Student: The target is a thioesterase domain-containing protein from Diptera, possibly just one domain of it: MASTKKGLDFVKQVADYLTKGKSFDRVTQMIKITSGGDGRCVGEFTVAEEHLNRMGSLHGGLTATILDNVTTYALMSKGSHPGVTSSLNVSYLTGAKPGDVVEVDANTVRAGRKMAYIECVLRRKSDGKVIATGGQTKFVDLES

The starting design is a 64-residue minibinder: MKLNLEEKLKKLDEEDAEFLKSVLRYLLPDEMAKAEAAGAEGAEVDFSEEFFEFFREMRKEYKQ

Backbone model:
């Protein structure tokens, strides 16, 4: 099942379920999912005032939360269990400012029986510059 | 829109049924806790028919 309308609809529903509640995940509800399925999830959002650190750029903590959530959506779109985070790595390369449209592109690199690794890149859509890059390793073994 | 959980679980083999329950516990923990405490028959959980069908299709791909 490649990135398809059905894969997109599934990932949209996952994101909606996770972000409409009262948990911290609600801070990523502004992300519009644009592609999904077969271990990939692509979303986008426009940077707004509430997303900023005190220096006026996209907050690094929010970026990490976005990466955590969207890599998990990508993993689930491959039919894997969402698991629990083992490690989360983010490298911050370019600041994003209010009005910038940021594309979040996550791809499952490995979905094994016990462990999964998903990579993610955040890009500014206007010029293609990488805002941040990283990945997440997850424990996905239901039978621990 | 709420669906009858046991009706949907019966359409799945045991592996996929346990997997769906685990996924729903992740996505809808409060609803799943209530549904599991109330017993299997007649329990309803807020997930769509479209979600269920996508889940089934993805599981078929995994099993090869």
């Amino acid at each position: 099942m490649a990135s398809t309308k059905k894969g997109l609809d599934f990932v949209k529903q996952v994101a909606d379920y996770l972000t409409k509640g009262k948990s911290f995940d609600r801070v990523t509800q502004m992300i519009k999912i644009t592609s999904g399925g077969d271990g990939r999830c692509v979303g986008e959002f426009t940077v707004a005032e509430e997303h900023l650190n005190r220096m006026g750029s996209l907050h690094g903590g929010l970026t990490a939360t976005i990466l955590d959530n969207v890599t998990t959506y990508a993993l689930m779109s491959k039919g894997s269990h969402p698991g629990v985070t083992s490690s989360l790595n983010v490298s911050y390369l370019t600041g994003a400012k209010p009005g910038d449209v940021v594309e979040v592109d996550a791809n499952t690199v490995r979905a094994g029986r016990k462990m999964a690794y998903i990579e993610c890149v955040l890009r500014r859509k206007s010029d293609g510059k990488v805002i941040a890059t990283g990945g997440q390793t997850k424990f996905v073994d239901l039978e621990s | 829109m709420k669906l009858n959980l046991e009706e949907k679980l019966k359409k799945l083999d045991e592996e996929d049924a346990e997997f769906l329950k685990s996924v729903l516990r992740y996505l809808l923990p409060d609803e799943m806790a209530k549904a599991e405490a109330a017993g299997a028959e007649g329990a309803e959980v807020d997930f769509s028919e479209e979600f269920f069908e996508f889940f089934r299709e993805m599981r078929k791909e995994y099993k090869q």

How does it sit on the target?

Tutor: Mainly through helices 2 and 4. Every structure and outcome here is predicted by a model, not measured in an experiment. On binder helix 2, Phe19 and Ser22 meet the target loop around His81, while Tyr26 and Leu27 cover a largely hydrophobic patch including target Val14, Tyr17, Leu18 and Met76. On binder helix 4, Phe51, Phe54 and Met58 gather around target Phe10.

Student: What does Met58Ser do to the binder?

Tutor: The modelled interface stays about the same. Methionine lies against target Phe10, Ser77 and Gly79, whereas serine only grazes target Ser77 to Gly79. The methionine's contacts apparently contribute little. The starting design remains the running best.

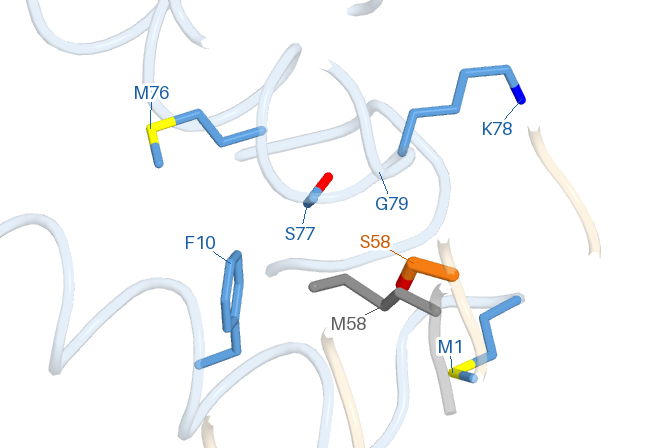
Met58Ser near target Phe10, Ser77 and Gly79, with the old side chain gray, the new one orange and target residues blue. Only one of the repeated predictions is pictured each time, with dashes for its possible hydrogen bonds; the text follows the consensus of the predictions, so the two can differ.

Student: And Tyr26Gln, in helix 2?

Tutor: No real difference. The ring rests on target Leu18, Thr72, Met76 and Pro82. Glutamine keeps target Pro82 and hydrogen-bonds to the backbone of target Gly83, while binder Val23 joins in on that loop, perhaps offsetting the lost packing.

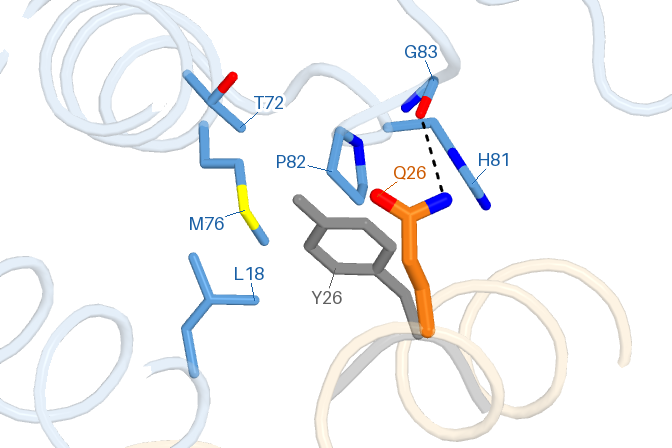
Tyr26Gln with target Leu18, Thr72, Met76, Pro82 and Gly83.

Student: What about Phe54Tyr, in helix 4?

Tutor: The modelled interface holds level. Tyrosine still touches target Lys6 and Phe10 and adds hydrogen bonds to the backbone of target Asp38 and Ser77, but binder Ser22 loses its bond to target His81. The added bonds bring no net benefit.

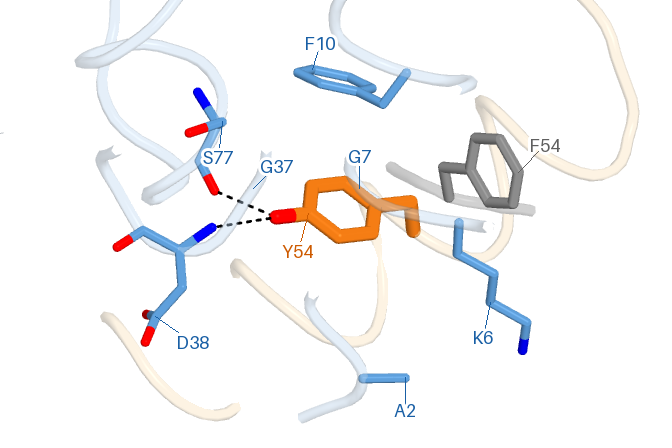
Phe54Tyr with target Lys6, Phe10, Asp38 and Ser77.

Student: How does Leu27Lys fare?

Tutor: The modelled interface deteriorates. Leucine nestles among target Val14, Tyr17, Leu18 and Met76. The mutant cannot be placed reliably, so its contacts are unknown, but a charge is probably costly to bury in that greasy patch.

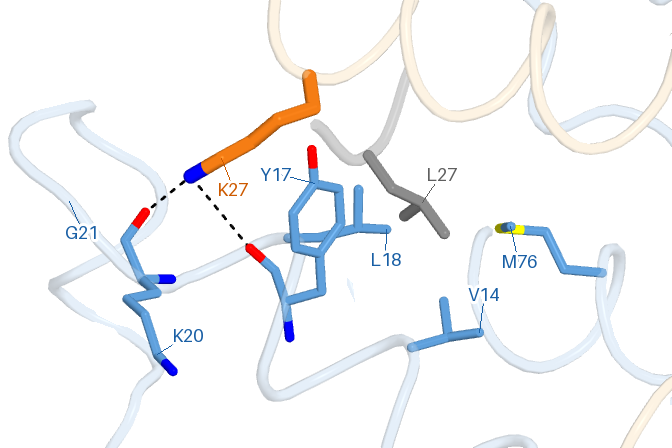
Leu27Lys with target Val14, Tyr17, Leu18 and Met76.

Student: Does Glu50Asp alter anything?

Tutor: Hardly. Neither acid engages the target consistently from this spot on helix 4, so shortening the side chain has little to disturb.

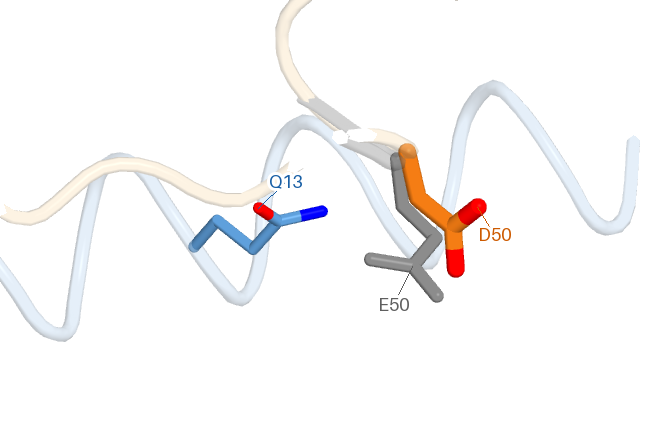
Glu50Asp with target Gln13.

Student: What happens with Met58Phe?

Tutor: The modelled interface improves greatly, and this mutant becomes the running best. The ring keeps target Phe10 and Ser77, trading target Gly79 for Lys6 and Gly7. The binder also resettles: its Val23 reaches target Phe10, and its Phe47 and Ser48 engage target Tyr17, though some contacts go, including binder Leu27 with target Met76. A broad, rigid ring plausibly fills the space beside the target's glycine better than methionine or serine.

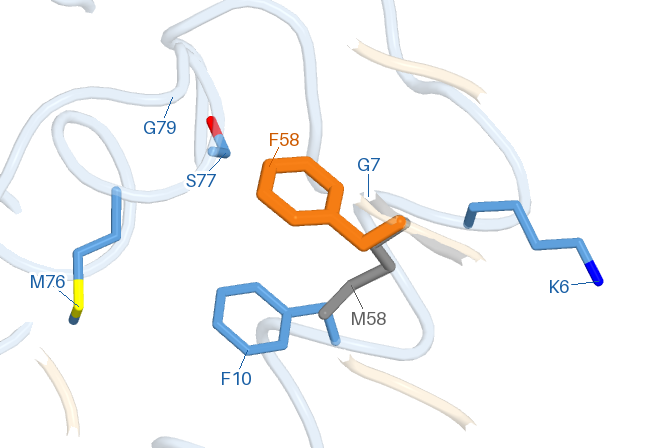
Met58Phe with target Lys6, Gly7, Phe10 and Ser77, the old binder laid onto the new pose.

Student: With Phe58 in place, what does Phe54Thr do?

Tutor: It improves the modelled interface and is carried forward. In the shifted pose, binder Phe54 touches target Asp9 and Gln13; threonine touches these and target Phe10. Hydrogen bonds also appear from binder Glu50 to target Gln13 and from binder Glu61 to the backbone of target Lys6. A small, partly polar residue may suit these polar neighbours and let the helix settle.

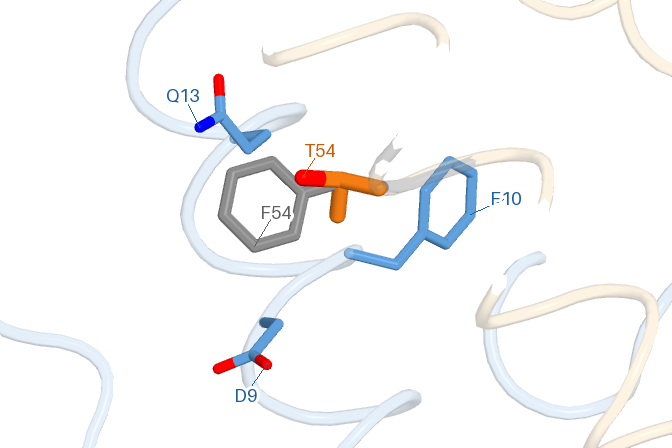
Phe54Thr with target Asp9, Phe10 and Gln13.

Student: And Thr54Phe/Phe58Met/Glu61Asp together?

Tutor: The modelled interface deteriorates sharply. Positions 54 and 58 revert to their starting residues, the pose moves, and binder Met58 again lies by target Phe10, Ser77 and Gly79. The shorter Asp61 loses the glutamate's hydrogen bonds to target Thr4 and Lys6, and binder Phe47 and Ser48 give up contacts with target Tyr17. This mutant alone cannot divide the blame among its changes.

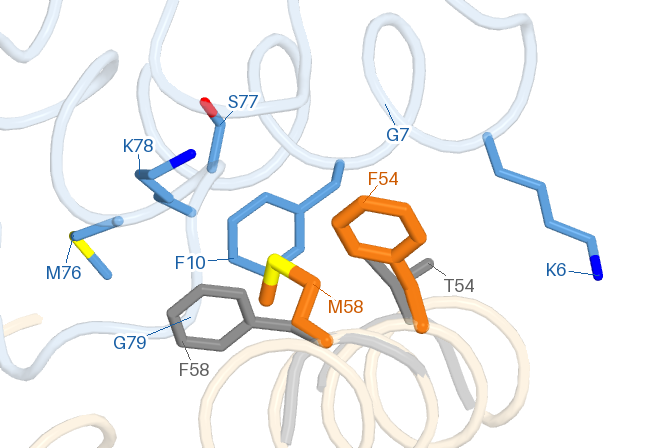
Phe58Met and Thr54Phe with target Lys6, Gly7, Phe10 and Ser77, the old binder laid onto the new pose.

Student: What comes of Phe19Leu, in helix 2?

Tutor: With it, the modelled interface deteriorates. Phenylalanine spans target Gly79, Ser80 and His81, while leucine reaches only the histidine. The bonds from binder Glu50 to target Gln13 and binder Glu61 to target Lys6 disappear too. A flat ring probably covers this loop better than a shorter, branched side chain.

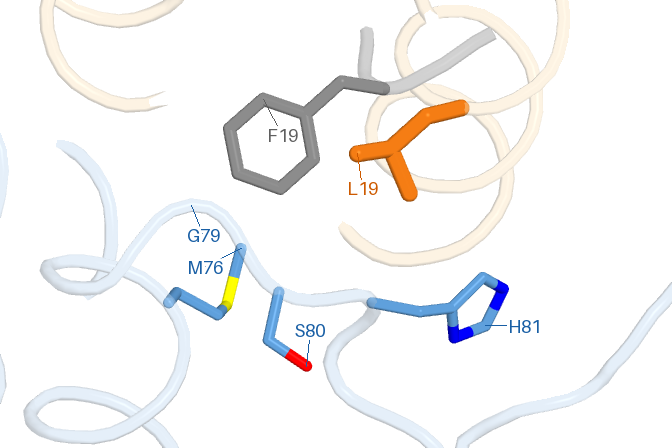
Phe19Leu with target Gly79, Ser80 and His81.

Student: How about Met1Gly/Tyr26Phe/Tyr62Leu?

Tutor: The modelled interface improves, and all three changes enter the running best. Binder position 1 has no lasting contact with the target either way. Phe26 touches target Leu18, Thr72, Met76 and Pro82 just as tyrosine does, and Leu62 keeps target Lys78 but lets go of target Gly79. These contacts do not explain the gain.

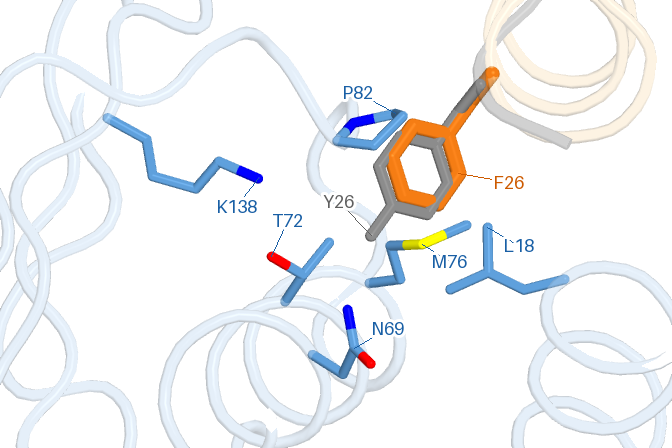
Tyr26Phe with target Leu18, Thr72, Met76 and Pro82.

Student: What does Ser48Ile do, in the loop before helix 4?

Tutor: The modelled interface deteriorates badly. Serine hydrogen-bonds to target Tyr17 through both backbone and side chain. Isoleucine, lacking a hydroxyl, keeps only the backbone bond, and a new bond from binder Thr54 to target Gln13 does not compensate. The hydroxyl likely matters, though branched bulk may also strain the loop.

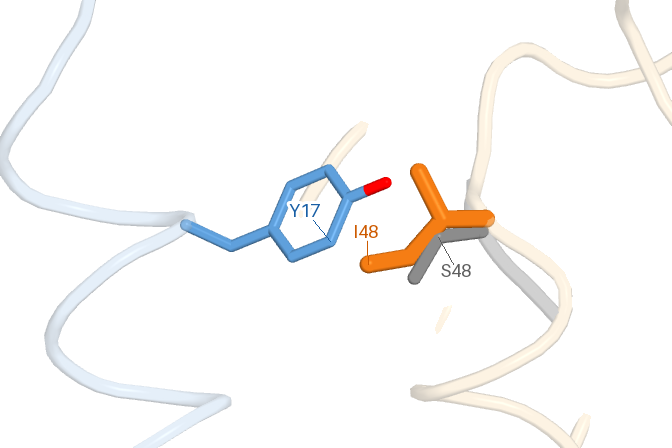
Ser48Ile with target Tyr17.

Student: And Ser22Val/Leu27Phe/Leu62Val?

Tutor: The result is about even, so the running best stands. Val22 cannot make serine's hydrogen bond to target His81, but leans on that residue and target Pro82. Phe27 meets target Val14, Tyr17 and Leu18 as leucine does, and Val62 touches target Gly79 as well as Lys78. Binder position 27 seems to accept another hydrophobic residue, although gains and losses could be cancelling.

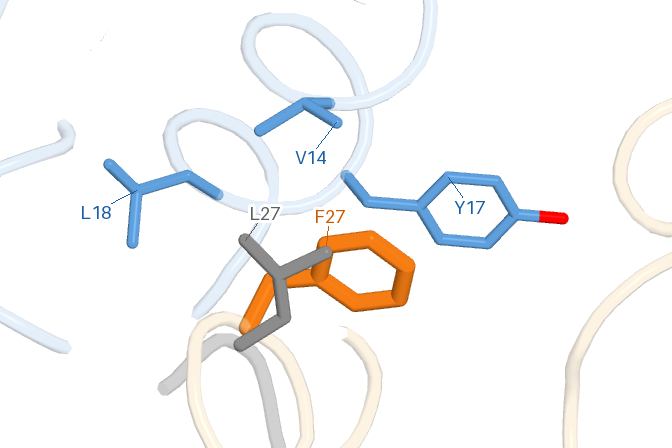
Leu27Phe with target Val14, Tyr17 and Leu18.

Student: What about Phe58Met by itself?

Tutor: There is a large deterioration in the modelled interface. Where the ring touches target Lys6, Gly7, Phe10 and Ser77, methionine retains only Phe10. Binder Val23 also leaves target Phe10, and binder Ser48 loses a hydrogen bond to target Tyr17. This isolates position 58 and suggests that its ring steadies distant parts of the interface.

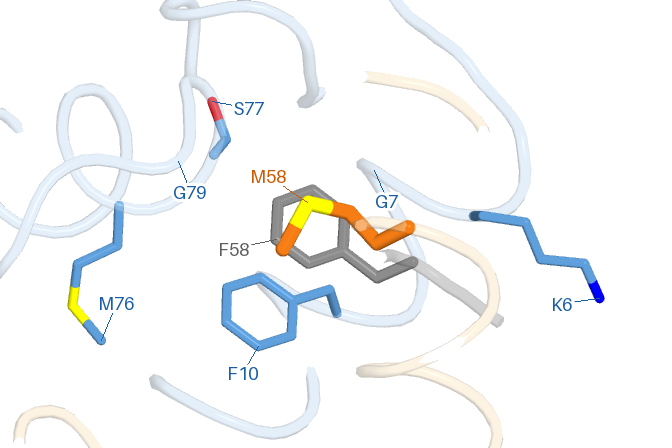
Phe58Met with target Lys6, Gly7, Phe10 and Ser77.

Student: How does Glu57Ala turn out?

Tutor: Much like the running best. The salt bridge from helix 4 to target Lys6 goes, but alanine still touches the lysine. Salt bridges open to water often add little, which may be the case here.

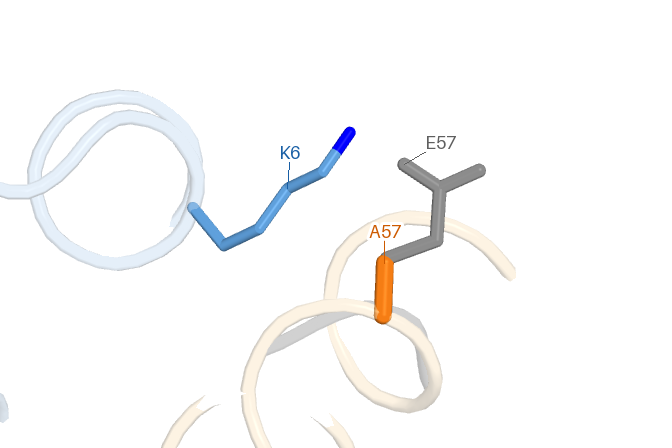
Glu57Ala with target Lys6.

Student: And reversing a charge, with Glu50Lys?

Tutor: The modelled interface is essentially unchanged. Glutamate hydrogen-bonds to target Gln13 and lysine merely brushes it, so that bond looks dispensable.

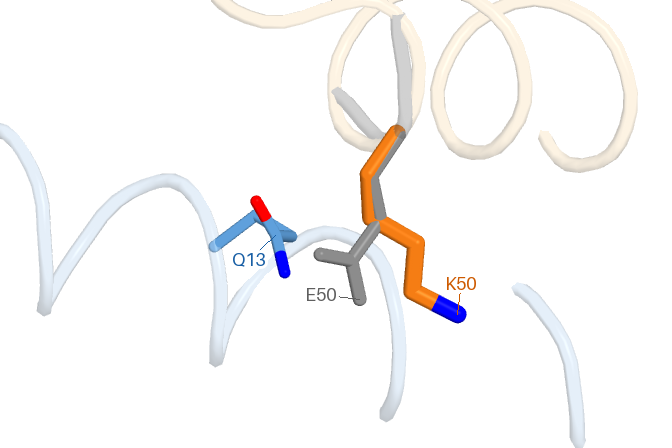
Glu50Lys with target Gln13.

Student: What does Phe26Tyr do?

Tutor: It leaves the modelled interface about where it is. Both rings lie against target Leu18, Thr72, Met76 and Pro82. The hydroxyl seems immaterial, which hints that the gain from Met1Gly/Tyr26Phe/Tyr62Leu owes more to one or both of the other changes. Binder Phe26 stays.

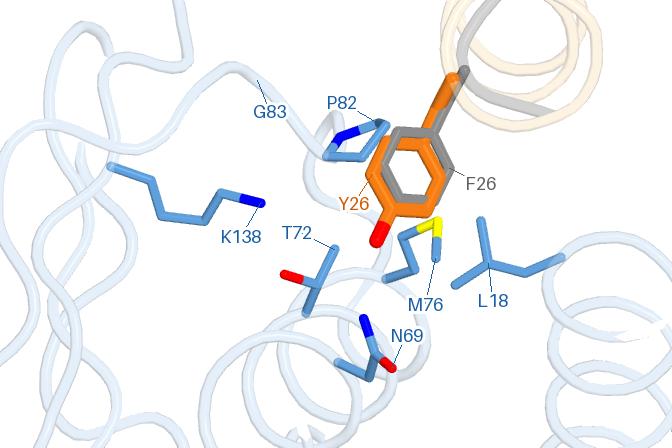
Phe26Tyr with target Leu18, Thr72, Met76 and Pro82.

Student: What about Glu18Arg, in helix 2?

Tutor: No appreciable effect. Either side chain only skims target His81, so charge at this edge appears unimportant.

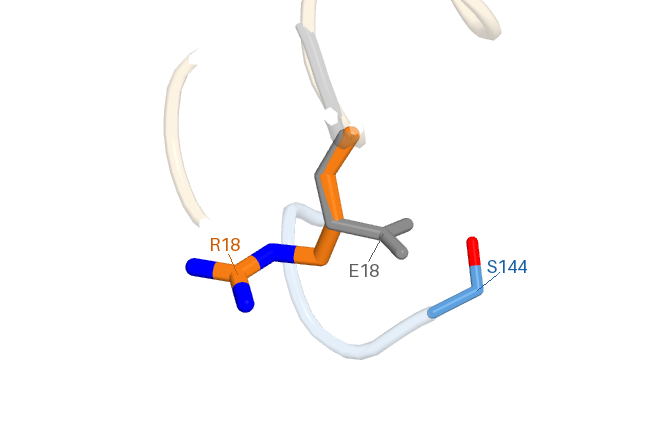
Glu18Arg with target Ser144.

Student: And Phe19Leu/Phe58Met/Leu62Lys?

Tutor: The modelled interface deteriorates. Leu19 keeps target Gly79 and His81 but loses target Phe10 and Ser80, and Met58 holds only target Phe10. Lys62 adds a hydrogen bond to the backbone of target Lys78. Each ring replacement is harmful alone, so they are the likely cause; the lysine's own effect is unresolved.

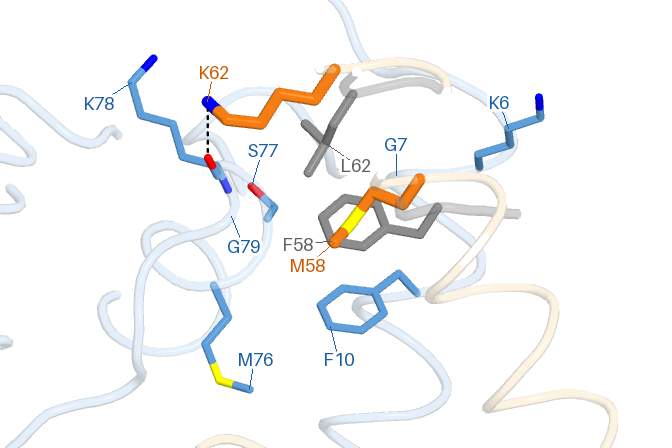
Phe58Met and Leu62Lys with target Lys6, Phe10, Ser77 and Lys78.

Student: Which design comes out best overall?

Tutor: The one carrying Met1Gly/Tyr26Phe/Phe54Thr/Met58Phe/Tyr62Leu. Its modelled interface is far better than the starting one and is predicted with confidence: GKLNLEEKLKKLDEEDAEFLKSVLRFLLPDEMAKAEAAGAEGAEVDFSEEFFETFREFRKELKQ

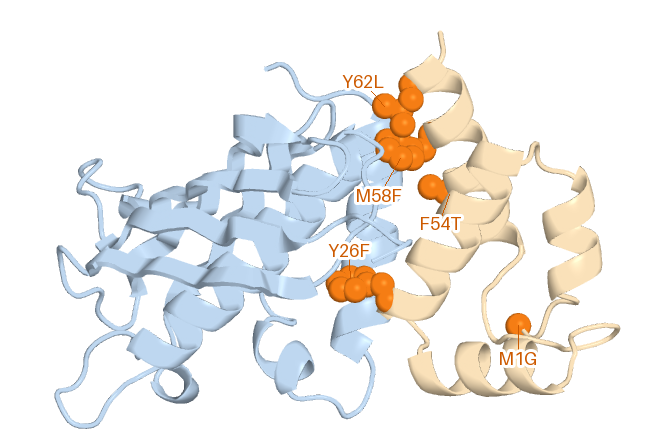
The whole final complex, with the target pale blue, the binder pale orange and side chains that differ from the start as orange spheres.

Student: So what does this target want from a binder?

Tutor: Above all, the predictions favor phenylalanine at binder position 58, against target Gly7 and Phe10, and a small hydrogen-bonding serine at 48, facing target Tyr17. They also favor an aromatic ring at 19 across the target's Gly79 to His81 loop, a hydrophobic residue at 27 for the target's Val14, Tyr17 and Leu18 patch and, once Phe58 is present, compact threonine over phenylalanine at 54. Binder positions 18, 26, 50 and 57 tolerate the alternatives tried, and an extra polar contact is no guarantee of gain. The predictions argue against lysine at 27, isoleucine at 48, and giving up the ring at 19 or 58.